# Refining a nanobody against the enteropeptidase CUB domain

A phenylalanine on a β-strand marked the site on the target, the CUB domain of human enteropeptidase, with aliphatic side chains and an acidic loop nearby. The binder was a 124-residue nanobody. Every binding effect described here, like every structure, was computed rather than measured.

Target sequence: CGGPFELWEPNTTFSSTNFPNSYPNLAFCVWILNAQKGKNIQLHFQEFDLENINDVVEIRDGEEADSLLLAVYTGPGPVKDVFSTTNRMTVLLITNDVLARGGFKANFTTG

Starting nanobody: DVQLVESGGGLVQPGGSLRLSCAASGRPLSDYINGWFRQAPGKEREFIGAIYYGGIGTYYAVSEKGRFTISRDNSKNTLYLQMNSLRPEDTAVYYCAAARSLRGFMEPEGYDYWGQGTLVTVSS

Co-folded model of the target and the binder:
Amino acid sequence: CGGPFELWEPNTTFSSTNFPNSYPNLAFCVWILNAQKGKNIQLHFQEFDLENINDVVEIRDGEEADSLLLAVYTGPGPVKDVFSTTNRMTVLLITNDVLARGGFKANFTTG
Amino acid sequence: DVQLVESGGGLVQPGGSLRLSCAASGRPLSDYINGWFRQAPGKEREFIGAIYYGGIGTYYAVSEKGRFTISRDNSKNTLYLQMNSLRPEDTAVYYCAAARSLRGFMEPEGYDYWGQGTLVTVSS
């Protein structure tokens, strides 16, 4: 699905492609969550159901390639909230060429 | 800074295959998003695809889906573009590029480092 899909408004909900239906195989989807300078981001997964191990959601503290990896989530949920230390957070959905599941639905707040 | 050098271009017949290489020095390619672009005569640089710095995630332009494969060998610090079923309209200078940010990874303007390019000519 590509991207990046930039989200600026707190409490905005976003989801994997086709949610609640199965996400695509061989997906690479990028969301960038943005907050005002000096504020942090809290990511919450309302729904989470990925194929174990081979399909992942990576979350990084920032928008740079070398940004700190905060979490790598896979398998069925629930999963814990993720907190940034910067005003940017990157969420990537990367899936392989086999079996997909329902995906995820998430929202974020800023503080 | 990373320095990028493409190689492997040349003349190939329609329907043929070619593998391009992009050797990197200075910094590991795995510190960057790595992209392939091409520029046909008289046209703007066109995004082909990119590989995420973890090496697993790849994204391809819709028009190139199924014919081209991007890979990376971290031990050799080298990015590859495998091109199959080549057509005369694939004739172009091919560039590899590296970016620190996912912002703009499908656009030339999103990339900070570029190679000099390698020419691919598809002609009988």
């Amino acid at each position: 699905c590509g991207g990046p899909f930039e989200l600026w408004e707190p409490n905005t909900t976003f989801s994997s492609t086709n949610f609640p239906n199965s996400y695509p195989n061989l997906a690479f989807c990028v969301w960038i969550l943005n907050a005002q300078k000096g504020k942090n981001i809290q990511l919450h997964f309302q729904e989470f159901d990925l194929e174990n191990i081979n399909d992942v959601v990576e979350i990084r503290d920032g928008e740079e390639a070398d940004s700190l990896l905060l979490a790598v989530y896979t398998g069925p949920g629930p999963v814990k909230d993720v907190f940034s230390t910067t005003n940017r957070m990157t969420v990537l959905l990367i899936t392989n060429d086999v079996l997909a599941r329902g995906g995820f639905k998430a929202n974020f707040t800023t503080g | 800074d990373v320095q990028l050098v493409e190689s492997g271009g040349g003349l190939v017949q329609p329907g043929g295959s070619l593998r391009l290489s992009c050797a990197a020095s200075g910094r590991p390619l795995s510190d960057y998003i790595n992209g392939w672009f091409r520029q046909a005569p008289g046209k703007e640089r066109e995004f082909i695809g990119a590989i995420y710095y973890g090496g697993i995630g790849t994204y391809y332009a819709v028009s190139e889906k199924g014919r081209f494969t991007i890979s990376r060998d971290n031990s050799k610090n080298t990015l590859y573009l495998q091109m199959n079923s080549l057509r005369p309209e694939d004739t172009a200078v091919y560039y590899c590029a590296a970016a620190r940010s996912l912002r703009g990874f499908m656009e030339p303007e999103g990339y900070d480092y570029w190679g000099q390019g390698t020419l691919v000519t598809v002609s009988s």

Numbering ran sequentially along each chain, without an antibody scheme.

## Step 1: position 57

Binding to the target, given proline in place of the binder's Gly57, was predicted to drop sharply. This CDR2 glycine had only grazed target Phe28 and Ile94, yet the variant could not be placed reliably. The loop may have needed a backbone shape that proline could not adopt.

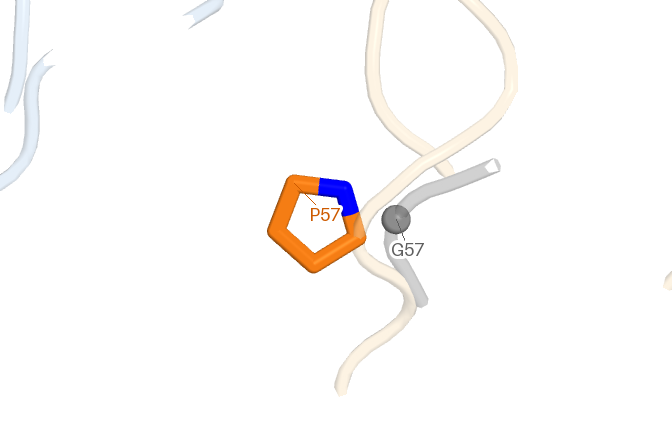
Proline (orange) in place of Gly57 (gray), with the old binder laid onto the new pose and no target residue (blue elsewhere) near enough to draw. The close-ups each come from a single predicted structure, whose polar contacts are dashed; the text goes by what most predictions agree on, which may be fewer bonds.

## Step 2: positions 100 and 106

Engineered into the running best, tyrosine in place of Arg100 and leucine in place of Met106 greatly loosened predicted binding. In CDR3, Arg100 had made a backbone hydrogen bond with target Ala65, and Met106 had brushed target Gly3. No dependable pose emerged to show which substitution mattered.

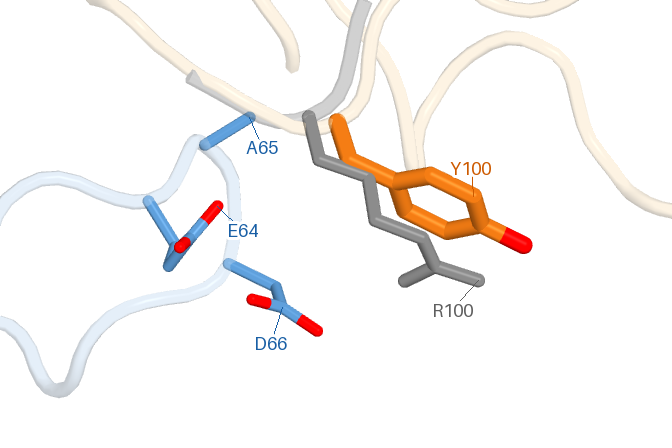
Tyrosine in place of Arg100, with target Glu64, Ala65 and Asp66.

## Step 3: positions 52, 57 and 103

In the variant with tryptophan in place of Tyr52, lysine in place of Gly57 and asparagine in place of Arg103, modelled binding was far weaker than in the running best. Tyr52 had hydrogen-bonded to target Glu58 and Arg60, and Arg103 had formed salt bridges with target Glu6 and Glu63. Losing that hydroxyl and charge plausibly hurt, but the new pose was uncertain. The starting design remained the running best.

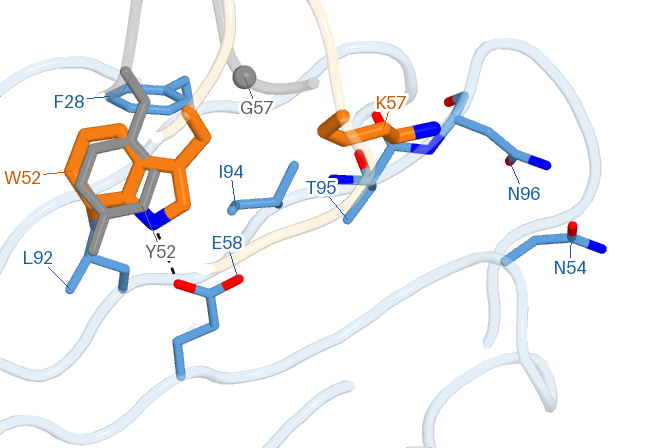
Tryptophan in place of Tyr52 and lysine in place of Gly57, with target Phe28, Glu58, Leu92 and Ile94.

## Step 4: position 105

The outcome of tryptophan in place of Phe105 was a slight gain in predicted binding. The old CDR3 ring had rested against target Gly2, Gly3, Pro4 and Phe28. The larger indole traded Pro4 for Val30, perhaps covering the hydrophobic strand surface a little better. Trp105 was carried forward.

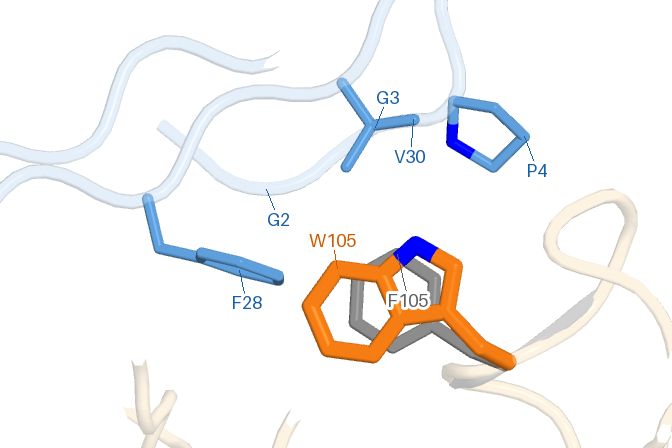
Tryptophan in place of Phe105, with target Gly2, Gly3, Pro4, Phe28 and Val30.

## Step 5: positions 31, 32 and 106

With arginine in place of Asp31, phenylalanine in place of Tyr32 and leucine in place of Met106, the modelled association improved greatly. In CDR1, Asp31 had scarcely reached target Asp66, whereas Arg31 formed a salt bridge with it, as did the binder's Arg27. Phe32 and Leu106 made only glancing contact. Charge complementarity was a likely explanation, though no substitution was isolated. All three were kept.

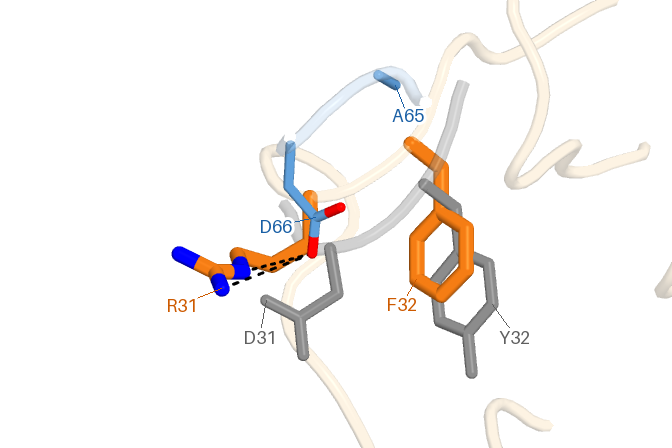
Arginine in place of Asp31 and phenylalanine in place of Tyr32, with target Ala65 and Asp66.

## Step 6: positions 52, 53 and 103

According to the structural model, valine in place of Tyr52, leucine in place of Tyr53 and glutamine in place of Arg103 decreased binding severely. The CDR2 tyrosines had covered target Ile94 and hydrogen-bonded to Arg60 and Glu58, respectively. Aliphatic replacements could not supply those bonds, nor glutamine the arginine's salt bridges, which may explain why no convincing pose formed.

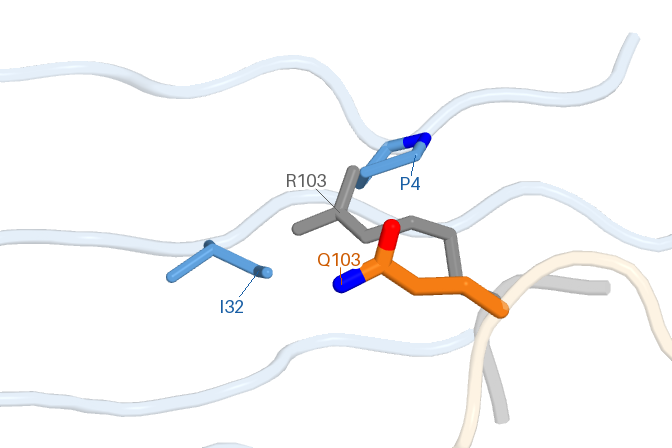
Glutamine in place of Arg103, with target Pro4 and Ile32 and the old binder laid onto the new pose.

## Step 7: positions 33, 102 and 106

Predicted binding, given proline in place of Ile33, phenylalanine in place of Leu102 and tyrosine in place of Leu106, fell steeply. Ile33 had leaned on target Phe28, and Leu102 had lain against the target's acidic loop and Thr90. Proline may have distorted CDR1, but the complex was too uncertain to assign a cause.

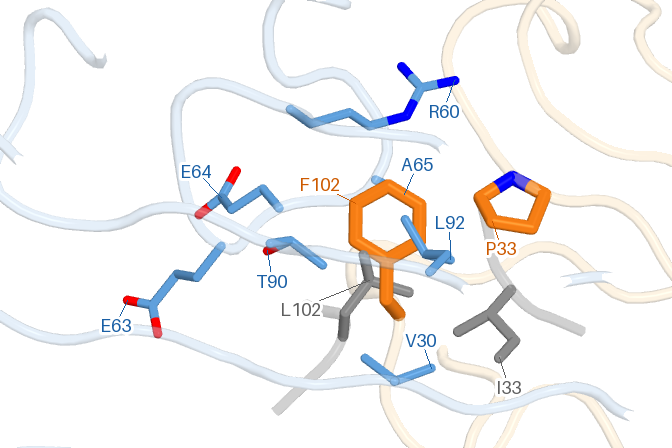
Phenylalanine in place of Leu102 and proline in place of Ile33, with target Val30, Arg60, Glu63 and Leu92.

## Step 8: position 102

Introduced alone into the running best, phenylalanine in place of Leu102 preserved predicted binding. It kept the backbone hydrogen bond to target Glu63 and newly reached Val30 and Leu92. Losses elsewhere, including binder Arg27's salt bridge, may have offset that packing. The running best stood, and this substitution alone did not account for step 7.

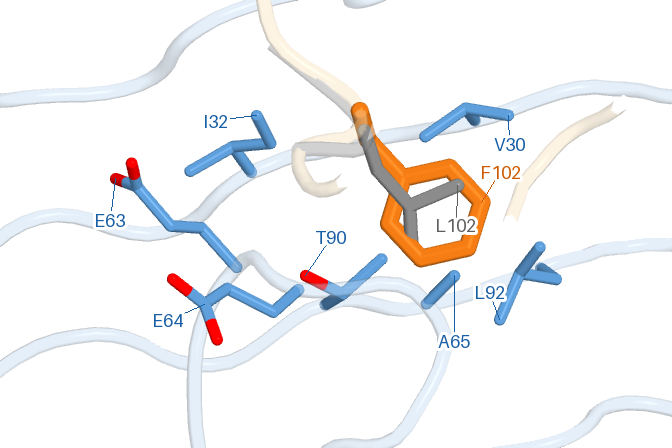
Phenylalanine in place of Leu102, with target Val30, Glu63, Thr90 and Leu92.

## Step 9: position 56

In the variant with tyrosine in place of Ile56, the computed bond with the target was weaker than in the running best. The CDR2 isoleucine had fitted against target Ile94 and Asn96. Tyrosine kept Ile94 and hydrogen-bonded to target Glu58, but left Asn96, and binder Arg27 lost its salt bridge. The new contacts apparently did not compensate.

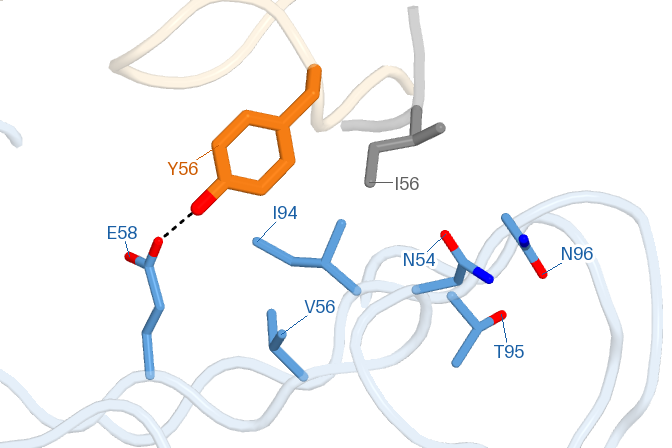
Tyrosine in place of Ile56, with target Glu58, Ile94 and Asn96.

## Step 10: positions 56, 103 and 106

The outcome of tryptophan in place of Ile56, histidine in place of Arg103 and asparagine in place of Leu106 was a large loss of predicted binding. Position 56 shifted from target Ile94 and Asn96 to Ile53 and Asn54. His103 offered target Glu6 and Glu63 hydrogen bonds instead of salt bridges, and binder Arg31 lost its bridge too. Asn106 stayed peripheral. Weaker charge pairing and extra bulk may both have contributed.

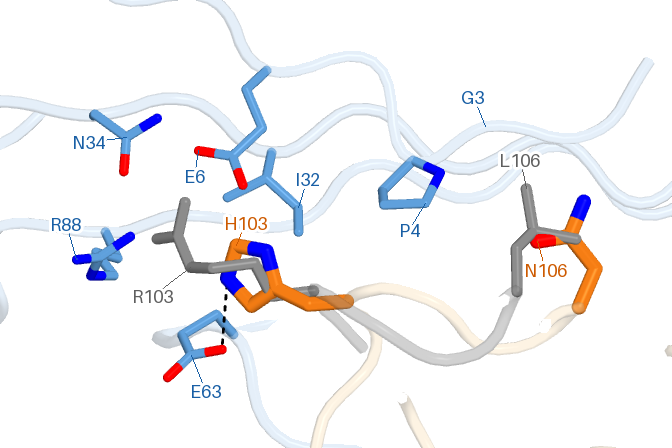
Histidine in place of Arg103 and asparagine in place of Leu106, with target Gly3, Glu6, Ile32 and Glu63.

## Step 11: positions 31, 32 and 53

With aspartate in place of Arg31, tyrosine in place of Phe32 and leucine in place of Tyr53, the modelled association deteriorated. Asp31 put a like charge beside target Asp66 where a salt bridge had been, while position 32 still only skimmed target Ala65. Leu53 stayed against target Glu58 and Ile94 but lost the hydrogen bond to Glu58. Either polar loss could have been responsible.

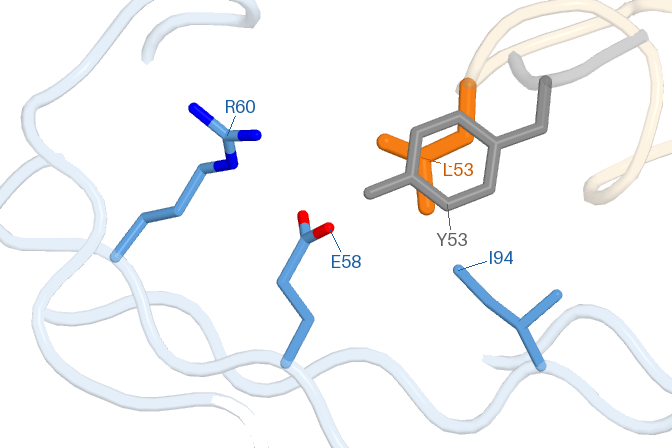
Leucine in place of Tyr53, with target Glu58, Arg60 and Ile94.

## Step 12: positions 58, 100 and 103

According to the structural model, histidine in place of Thr58, lysine in place of Arg100 and tyrosine in place of Arg103 decreased binding greatly. No trustworthy pose remained. Thr58 in CDR2 had hardly met target Leu26 and Phe28, and Arg100 had bonded through its backbone, so the loss of Arg103's salt bridges was the likeliest cause, though unproven.

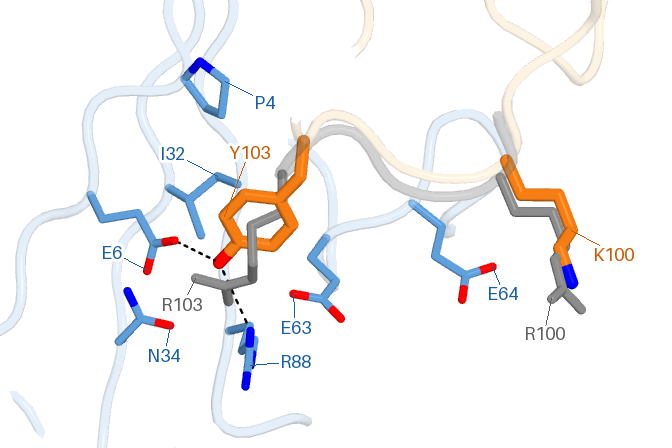
Tyrosine in place of Arg103 and lysine in place of Arg100, with target Glu6, Glu63 and Glu64.

## Step 13: position 105

Predicted binding, given phenylalanine in place of Trp105, stayed about level. The smaller ring covered the same target residues as the indole, plus Pro4. Tryptophan's slight edge in step 4 therefore seemed marginal or dependent on context. The running best retained Trp105.

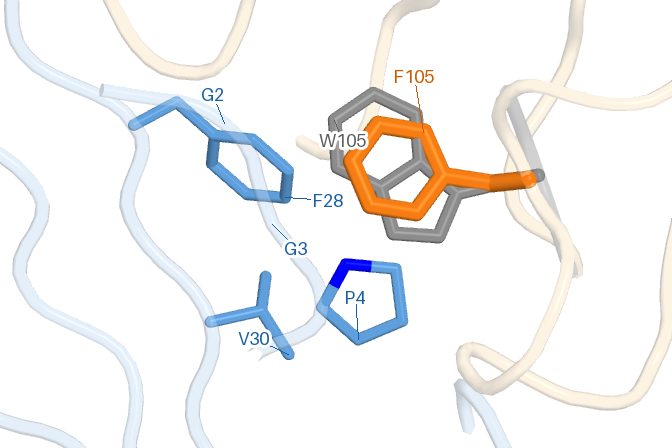
Phenylalanine in place of Trp105, with target Gly2, Gly3, Pro4, Phe28 and Val30.

## Step 14: positions 54 and 102

Engineered into the running best, asparagine in place of Gly54 and phenylalanine in place of Leu102 tightened predicted binding. Phe102 again added packing against target Val30 and Leu92, and this time binder Arg27 kept its salt bridge. Since Phe102 alone had been neutral, Asn54 appeared to matter, by itself or in combination. Neither residue at this CDR2 position touched the target steadily, so direct contacts did not explain its role. Both substitutions were kept.

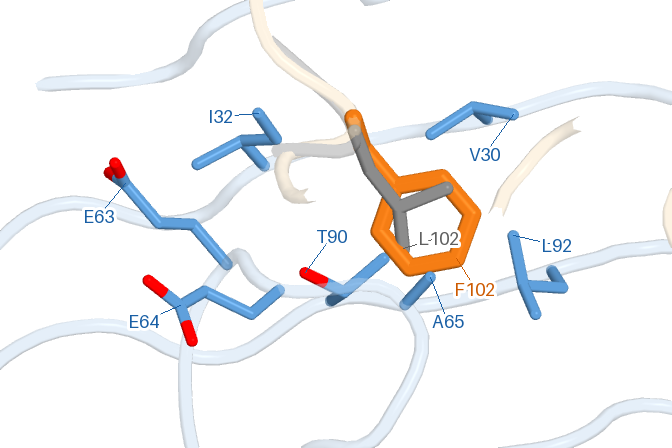
Phenylalanine in place of Leu102, with target Val30, Glu64, Ala65 and Leu92.

## Step 15: positions 103 and 105

In the variant with tyrosine in place of Arg103 and leucine in place of Trp105, computed binding was far weaker than in the running best. Tyr103 merely rested on target Glu6, without the salt bridges or the hydrogen bond to Asn34. Leu105 touched only target Phe28, leaving the N-terminal loop and Val30. Both losses plausibly contributed.

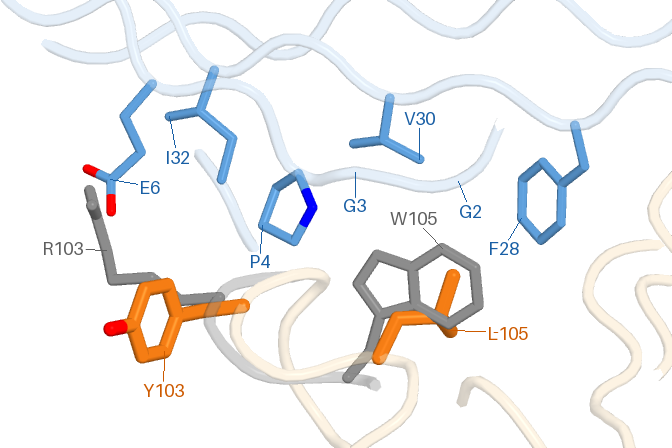
Tyrosine in place of Arg103 and leucine in place of Trp105, with target Pro4, Glu6, Phe28 and Val30.

## The overall best design

The step 14 design was the best, with predicted binding far above the start. It carried Arg31, Phe32, Asn54, Phe102, Trp105 and Leu106, and its interface was modelled with confidence.

Final nanobody: DVQLVESGGGLVQPGGSLRLSCAASGRPLSRFINGWFRQAPGKEREFIGAIYYNGIGTYYAVSEKGRFTISRDNSKNTLYLQMNSLRPEDTAVYYCAAARSFRGWLEPEGYDYWGQGTLVTVSS

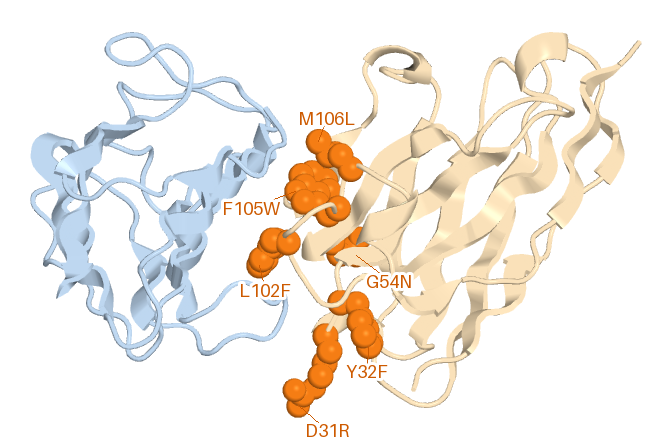
The final complex, with the target pale blue, the binder pale orange and side chains changed from the start as orange spheres.

## What this target wanted

The predictions favored positive charge facing the target's acids: binder Arg103 between Glu6 and Glu63, and binder Arg31 and Arg27 at Asp66. Every variant lacking Arg103 fared far worse, although each carried other substitutions too.

They also favored aromatic cover for the hydrophobic strands. Binder Tyr52 and Tyr53 combined packing with hydrogen bonds around target Glu58 and Arg60. Binder Tyr59 and either tryptophan or phenylalanine at 105 covered target Phe28 and the N-terminal loop. Binder positions 100 and 102 held the acidic loop through their backbones, with leucine or phenylalanine acceptable at 102, and Phe102 together with Asn54 doing best.

The predictions argued against proline at binder position 57 and bulky aromatics in place of Ile56. Less directly, from combined substitutions, they disfavored an acid at 31, proline at 33, tyrosine at 100 and aliphatic replacements for the rings at 52, 53 and 105.